Mutational analysis of a minibinder against a phage-like protein from Bacillales

The starting design is a helical minibinder of 86 residues that lays its second and third helices against a mostly helical surface of its target, a phage-like protein from Bacillales. All structures and binding effects described here come from evaluating computer models of the interface, and none is measured.

Target sequence: MKLVLRINGKPKTFTVSFVSGRMLRKTLEISKNTNFNNVTLEALDTLVEFVVELFEKQFTVDEFYDGIEADKLLQSVMDCIYQVTGKAAKALEPLSDPNA

Starting design: SEEEEEEEAEELAEEAEEIAEEMEGLLEEDFSNLIRKLVRRLRRMDRILERLKRLAKTPEGMKRYISVFSKFFKIQAKYIEKALAQ

The predicted pose of the binder on its target:
Amino acid sequence: MKLVLRINGKPKTFTVSFVSGRMLRKTLEISKNTNFNNVTLEALDTLVEFVVELFEKQFTVDEFYDGIEADKLLQSVMDCIYQVTGKAAKALEPLSDPNA
Amino acid sequence: SEEEEEEEAEELAEEAEEIAEEMEGLLEEDFSNLIRKLVRRLRRMDRILERLKRLAKTPEGMKRYISVFSKFFKIQAKYIEKALAQ
Repeated sequence: MKLVLRINGKPKTFTVSFVSGRMLRKTLEISKNTNFNNVTLEALDTLVEFVVELFEKQFTVDEFYDGIEADKLLQSVMDCIYQVTGKAAKALEPLSDPNA
Repeated sequence: SEEEEEEEAEELAEEAEEIAEEMEGLLEEDFSNLIRKLVRRLRRMDRILERLKRLAKTPEGMKRYISVFSKFFKIQAKYIEKALAQ
């Protein structure tokens, strides 16, 4: 998965290909504990910390908040979360369908 | 036009509700016998969500997108939990 942040005035692309079971577990907890229809500032900070950890701390929380466009902030977080569960769901298709 | 985009977003939101209901029912059934139906609908859910994201140009559109995201994310998480339990 990829994320573009503005770092020192220039766009920088970050990538991650490895998603750990710890990150998957965190997304399952987020699905149970987060009201996306009413995201508090505290919840948003927690979600951003998740994104930073997902990208293996290639950027800090401050760099994420400073580098993301304001109207893309929540959307970018939601995209990262959904890609983790989508990747896991896709990997489980062969295991769940014996007659693929 | 704005009117055509609003109509499309409303149609997608209606389809999202229908798919969510179908998925919830399928996830309560014998999971391994229904996997193809689940996978096909998961893929449609992804497409609907991506399109609603691109159509979300107003506060109302963004609220609609977030609402559908919230439902689809919970369904996807439940699918993963059930698939791991197999």

Binder helix 3 supplies most of the nonpolar contact. Its F73 sits among target T27, I30, S31, F36, I81, Y82 and T85. To one side, binder Y65, I66 and F69 gather around target M78; to the other, binder I80, A83 and L84 reach target L92. Helix 2 adds polar contacts, including a hydrogen bond from D46 to target Y82 and a salt bridge from K53 to target D79. Each mutation is made in the binder, on the running best, which at first is the starting design.

The first mutant combines F73Y, in the middle of that nonpolar patch, with L84A, which shortens a leucine resting on target L92. Predicted affinity decreases. The model cannot place this mutant reliably, so its contacts are unknown. Burying a hydroxyl group or losing the leucine could each be costly, but the two effects cannot be separated.

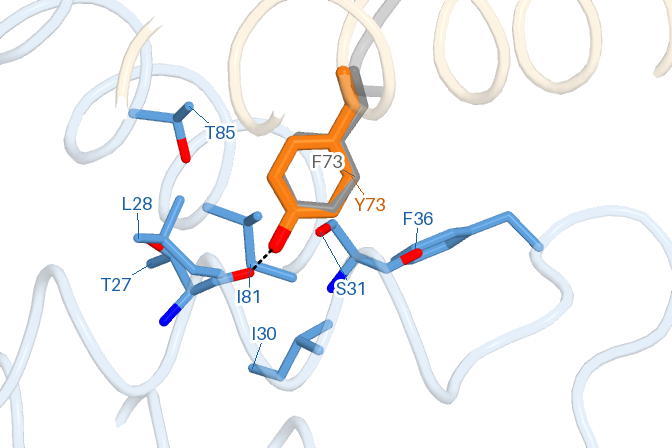
Binder F73Y, with the old side chain in gray, the new one in orange, and target residues including I30, F36 and I81 in blue. Only one of the repeated predictions is pictured each time, with dashes for its possible hydrogen bonds; the discussion ignores those that don't recur across predictions.

I35K changes a loop residue that touches target S96, while Y79F, made with it, removes the hydroxyl from a helix 3 ring lying against target A89. The modelled interaction gets stronger, and both mutations are carried forward. K35 now meets target P94, F79 reaches target L92 as well as A89, and binder Q76 also gains contact with target A89. A less polar ring may suit these aliphatic side chains, although neither mutation can be credited alone.

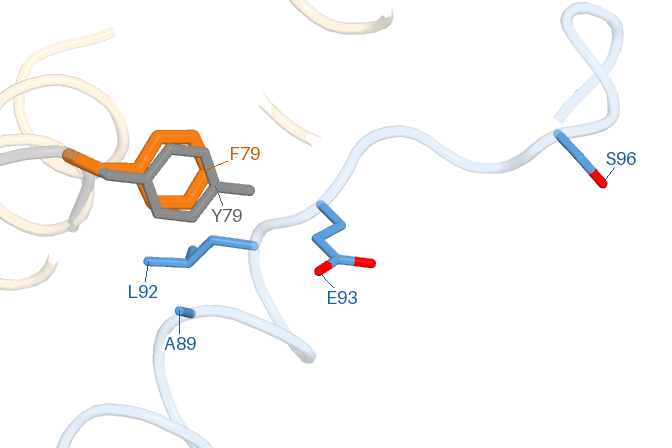
Binder Y79F with target A89, L92, E93 and S96.

E81D shortens the helix 3 glutamate that forms a salt bridge with target K32. This mutant is expected to be a weaker binder than the running best. D81 makes no lasting contact with the target, and binder Q76 loses target A89. Aspartate keeps the charge but has one methylene fewer, which probably leaves it too short to reach across.

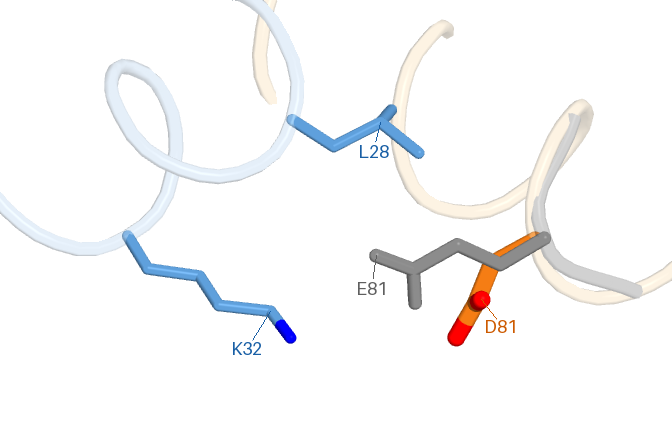
Binder E81D with target L28 and K32.

K35R exchanges the loop lysine beside target P94 for another positive residue. Predicted affinity is essentially unchanged, and the lysine stays. R35 lies against target E93, and binder L42 gains target A89 and K90. Meanwhile, binder R43 loses its salt bridge to target E93, binder Q76 its hydrogen bond to target T85, and binder F79 its contact with target A89. The gains and losses appear to balance.

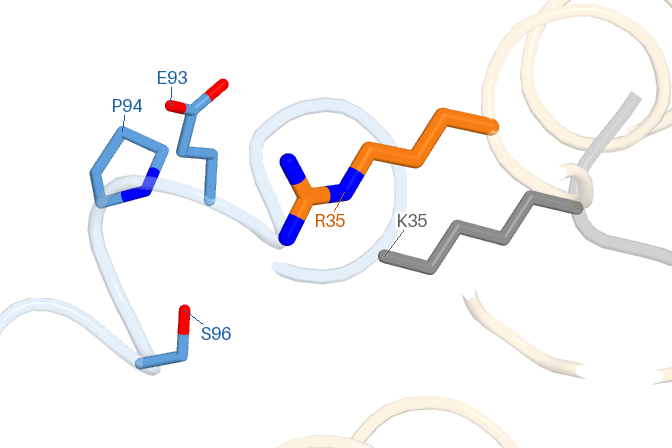
Binder K35R with target E93, P94 and S96.

In helix 2, K53I replaces a lysine that rests on target Q75 and pairs with target D79. The calculation disfavors the change. Isoleucine still touches target Q75, but the salt bridge is gone, and binder I66 loses target L74. Nonpolar contact alone seems a poor substitute for a positive charge facing this aspartate.

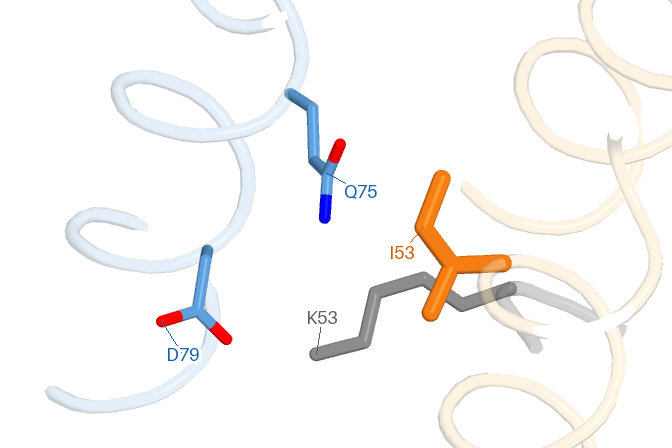
Binder K53I with target Q75 and D79.

I19V trims one carbon from a helix 1 residue that has no regular contact with the target. Predicted affinity is lower. The valine also stays out of the interface, yet binder Q76 and L84 lose target A89 and L92, respectively, while binder F69 gains target I81. The effect is presumably indirect, perhaps through packing between the binder's own helices.

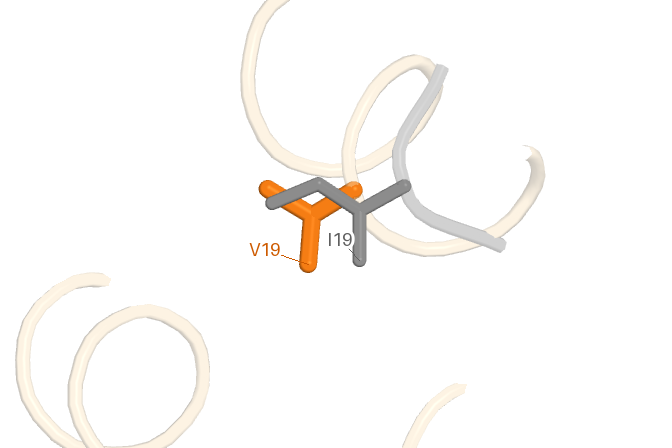
Binder I19V, with no target residue near enough to be drawn.

F72M puts a flexible side chain in place of a helix 3 ring that only grazes target Y82. The modelled interaction gets weaker. Methionine makes fuller contact with that tyrosine, but binder I66 loses target L74, and binder I80 and L84 both lose target L92. Losses on both sides of the mutation suggest that the rigid ring helps seat the helix as a whole.

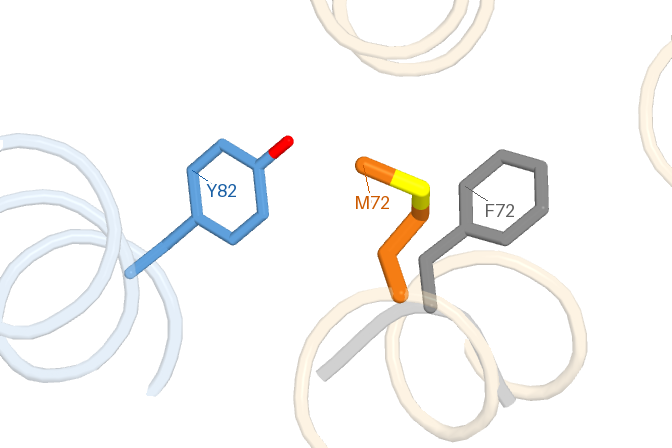
Binder F72M with target Y82.

R36P alters the beginning of helix 2, where the arginine pairs with target D97 in the starting design but has no persistent target partner in the running best. Predicted affinity increases greatly, and the mutation joins I35K and Y79F in the running best. The proline has no stable target contact either. Elsewhere, binder L42 gains target A89 and K90, and binder I66 gains target N37. Binder R43 gives up its salt bridge to target E93, binder Q76 its hydrogen bond to target T85, and binder F79 its contact with target A89. Proline restricts the backbone and is often well tolerated in the first turn of a helix, so it may hold helix 2 in a more suitable position.

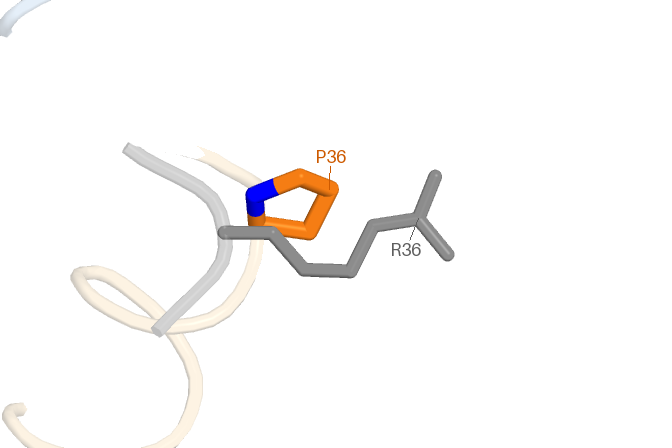
Binder R36P, with the old binder superposed on the new pose and no target residue near enough to be drawn.

The next mutant pairs two helix 3 mutations: E60A, outside the interface, and F72R, at a ring that now sits against target Y82. It is expected to be a much weaker binder. R72 still touches the tyrosine, but the binder shifts. Its L42 leaves target A89 and K90, and its D46 loses a salt bridge to target K90 that is present in the running best. New contacts with target I81 and E93 apparently do not compensate. A charge in place of the ring is a plausible cause, though this pair alone cannot establish that.

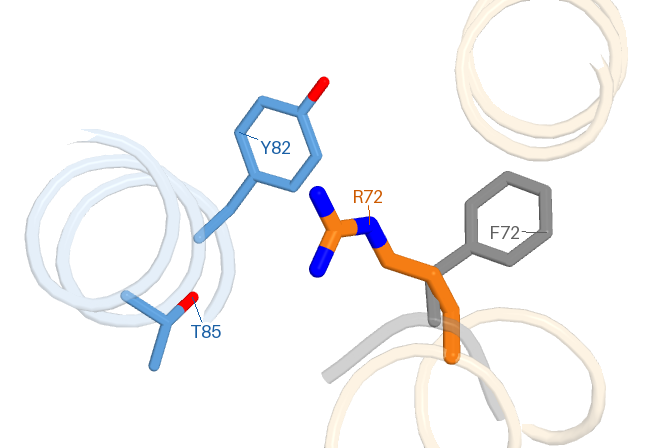
Binder F72R, from the double mutant, with target Y82 and T85.

M45P places proline in the middle of helix 2, where the methionine makes only glancing contact with target Y82. Predicted affinity decreases sharply. The proline touches the tyrosine just as lightly, while binder L42 loses target K90 and binder F79 gains target L92. These modest changes hardly explain so large an effect. More likely, proline distorts the helix, since a residue here, unlike one in the first turn, needs its backbone NH for a helical hydrogen bond.

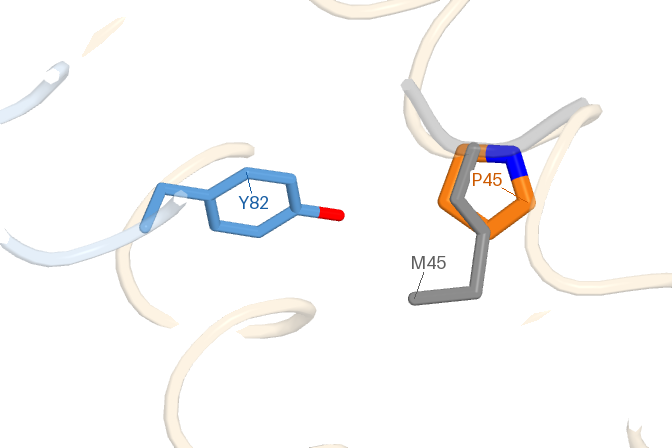
Binder M45P with target Y82.

F72R is then made alone, again replacing the ring next to target Y82. The modelled interaction gets much weaker, so this mutation does not need E60A to do harm. Arginine keeps the tyrosine contact, and other binder residues gain contacts with target I81, Y82 and E93. Once more, however, binder L42 loses target A89 and K90, and binder D46 loses its salt bridge. Together with F72M, this suggests that position 72 needs the shape and nonpolar bulk of a ring, and that merely touching the tyrosine is not enough.

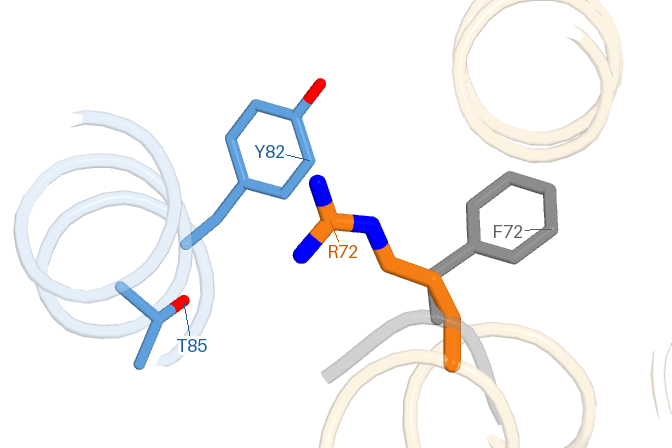
Binder F72R with target Y82 and T85.

F31V shrinks a loop residue that brushes target L92 and L95, and the accompanying D46Y replaces the aspartate bonded to target Y82 and K90. The pair is strongly disfavored by the calculation. V31 has no consistent target contact, and Y46 lies against target Y82 and G86 without either polar bond. The binder moves, bringing its E50 to target Y82 and its R43 to target E93, while its L42 loses target A89 and K90 and its K53 loses target Q75. The bulky tyrosine may force this shift, but F31V could also contribute.

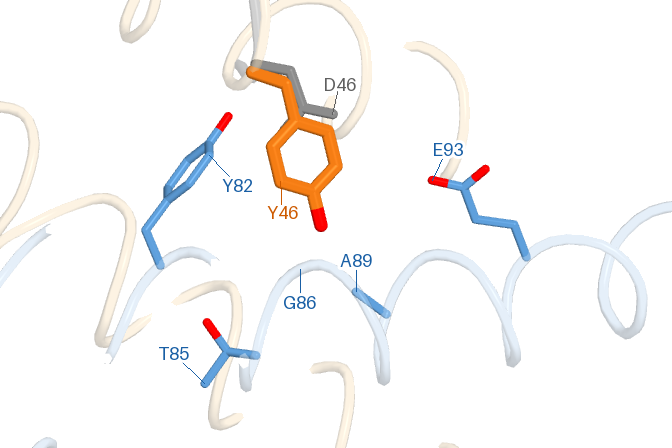
Binder D46Y with target Y82, T85, G86, A89 and E93, the old binder superposed on the new pose.

N33K adds a positive charge at a loop position that does not engage the target. Predicted affinity stays about level, and the mutation is not kept. The lysine finds no target partner, although nearby binder K35 picks up target E93. Position 33 probably faces solvent, where either polar side chain is acceptable.

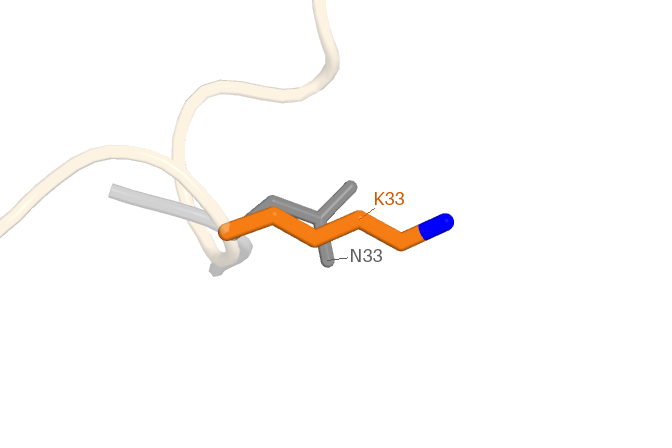
Binder N33K, with no target residue near enough to be drawn.

S32Y and M45W together introduce two large rings, one at a loop serine without regular target contact and one at the methionine that skims target Y82. Predicted affinity is much lower. Neither ring settles on the target. Binder L42 loses target A89 and K90 and binder I66 loses target N37, although binder Q76 regains its hydrogen bond to target T85. Tryptophan may crowd the binder's own helices, but its effect is not isolated from that of S32Y.

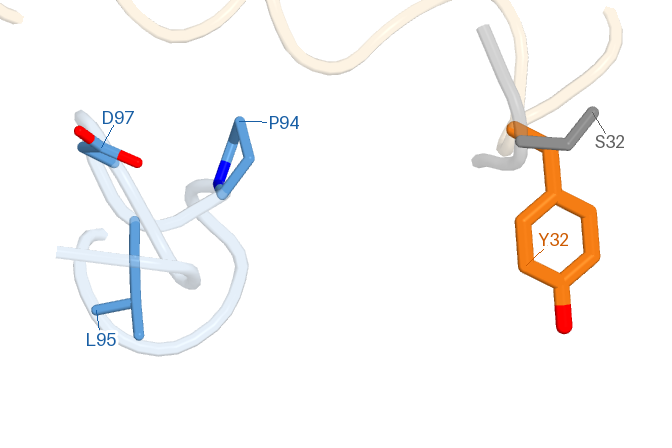
Binder S32Y with target P94, L95 and D97.

L42D puts an acid in place of the helix 2 leucine that lies across target A89 and K90. The result is expected to be a weaker binder. D42 only just reaches target A89 and forms no salt bridge with target K90. Binder I66, F72 and I80 lose target N37, Y82 and A89, respectively, while binder F69 gains target I81. The alanine methyl and the hydrocarbon stem of the lysine likely form a nonpolar surface that suits leucine, despite the positive charge nearby.

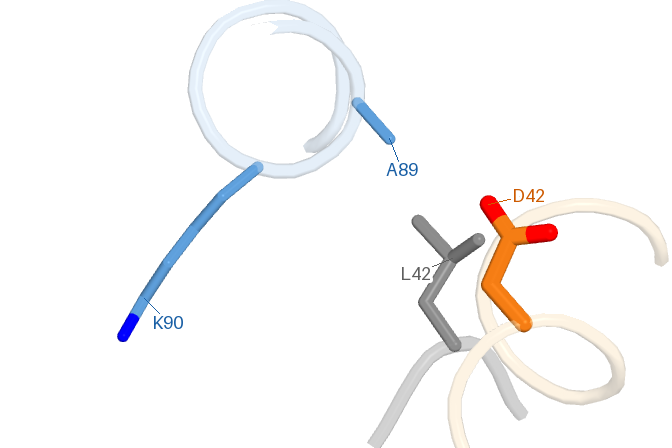
Binder L42D with target A89 and K90.

E81H substitutes histidine for the glutamate paired with target K32. The calculation shows no clear preference, so glutamate remains. Histidine gives up the salt bridge and rests on target L28 instead. Set beside E81D, this suggests that reaching the target matters more at this position than carrying a negative charge.

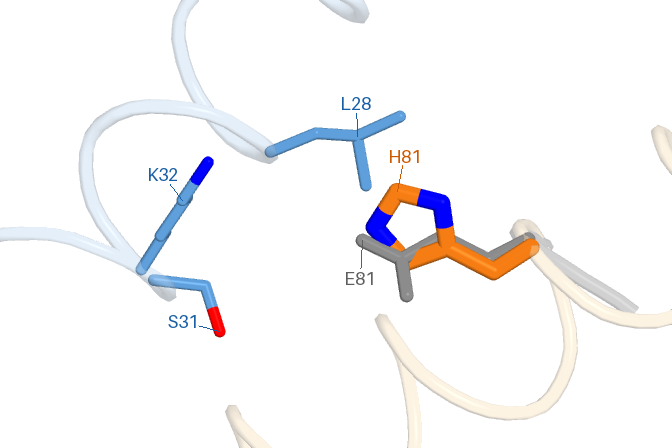
Binder E81H with target L28, S31 and K32.

Q76K replaces a glutamine that hydrogen-bonds to target Y82 and touches target T85, while F79Y restores the original tyrosine at a ring now in marginal contact with target L92. The modelled interaction is about as strong as before, and neither mutation is retained. K76 lies along target Y82, T85 and A89 without the hydrogen bond, and Y79 meets target A89. Binder R43 and I80 regain target E93 and L92, respectively, but binder L42 loses its target contacts and binder D46 its salt bridge. One set of interactions appears to be traded for another of similar value.

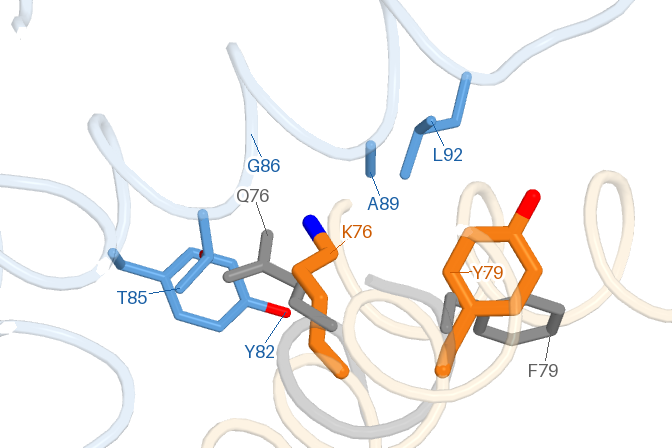
Binder Q76K and F79Y with target Y82, T85, G86, A89 and L92.

K53R and M62L are conservative changes, made together at the lysine that contacts target Q75 and D79 and at a methionine that lightly touches target Q75. Predicted affinity decreases. L62 behaves much as the methionine does, whereas R53 only grazes both target residues and forms no salt bridge. As with K53I, the missing salt bridge is the likely cause, though a contribution from M62L cannot be excluded.

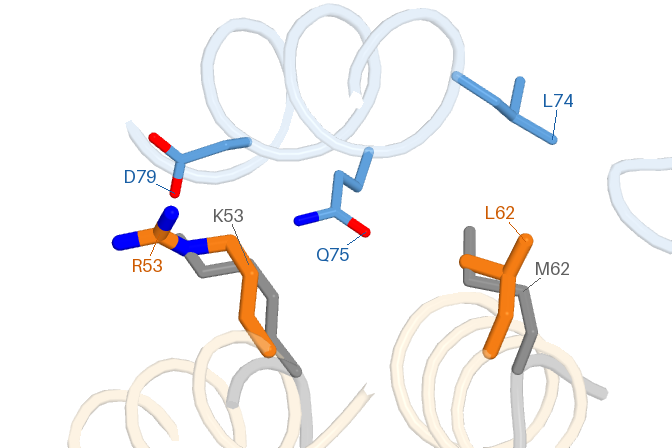
Binder K53R and M62L with target L74, Q75 and D79.

D46Y, made on its own, replaces the aspartate that hydrogen-bonds to target Y82 and pairs with target K90. The mutant is expected to be a far weaker binder. Y46 again lies on target Y82 and G86, both polar bonds disappear, and the binder shifts. Its L42 and F72 lose their hold on the target, despite new hydrogen bonds from binder E50 and Q76 to target Y82 and T85, respectively. D46Y is thus sufficient for a large predicted loss without F31V, probably because a large neutral ring can neither fit nor bond as the small acid does.

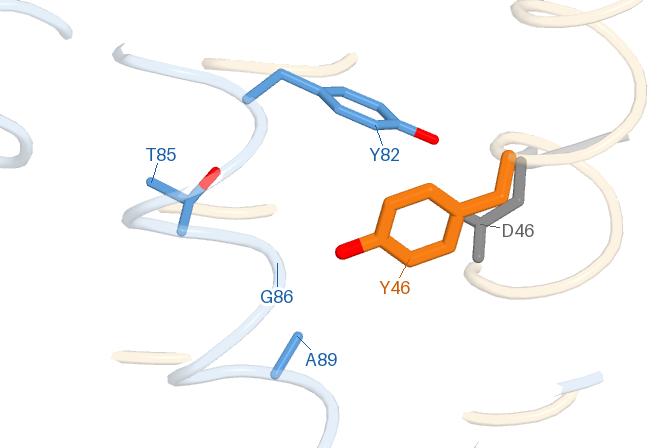
Binder D46Y with target Y82, T85, G86 and A89, the old binder superposed on the new pose.

The best design overall carries I35K, R36P and Y79F. Its predicted affinity is much higher than that of the starting design, and its interface is modelled with confidence.

Final design: SEEEEEEEAEELAEEAEEIAEEMEGLLEEDFSNLKPKLVRRLRRMDRILERLKRLAKTPEGMKRYISVFSKFFKIQAKFIEKALAQ

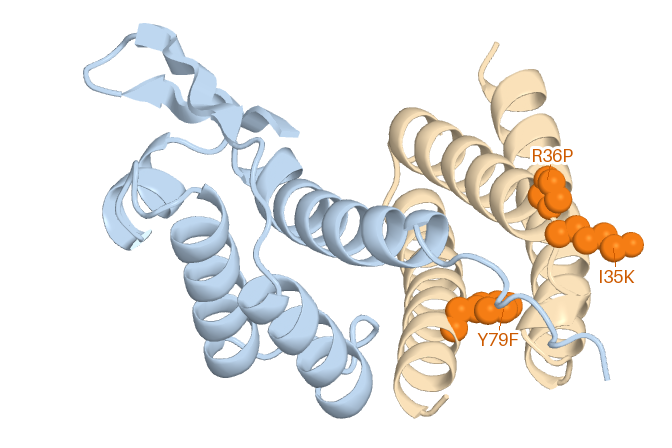
The whole final complex, with the target in pale blue, the binder in pale orange and the side chains that differ from the start as orange spheres.

Against this target, the predictions favor a nonpolar face on binder helix 3. Binder Y65, I66 and F69 cover target M78, binder F73 sits among target I30, F36 and I81, and binder I80 and A83 extend the face to target L24, A89 and L92. This rests mainly on modelled contacts, since none of these binder positions is mutated alone. Phenylalanine is preferred to methionine or arginine at binder position 72, beside target Y82. Binder position 81 accepts glutamate or histidine, both of which reach the target, and position 76 accepts glutamine or, at least alongside F79Y, lysine.

On binder helix 2, the predictions favor leucine at 42 against target A89 and K90, aspartate at 46 to bond with target Y82 and K90, and lysine at 53 to pair with target D79. Proline at 36, where the helix begins, gives the largest predicted gain without a direct contact, and binder K35 and F79 are favored as a pair. The calculations argue against proline in the middle of helix 2, a bulky ring at 46, an acid at 42, a positive charge at 72, and shorter side chains at 81 or at 19, even though the latter lies outside the interface.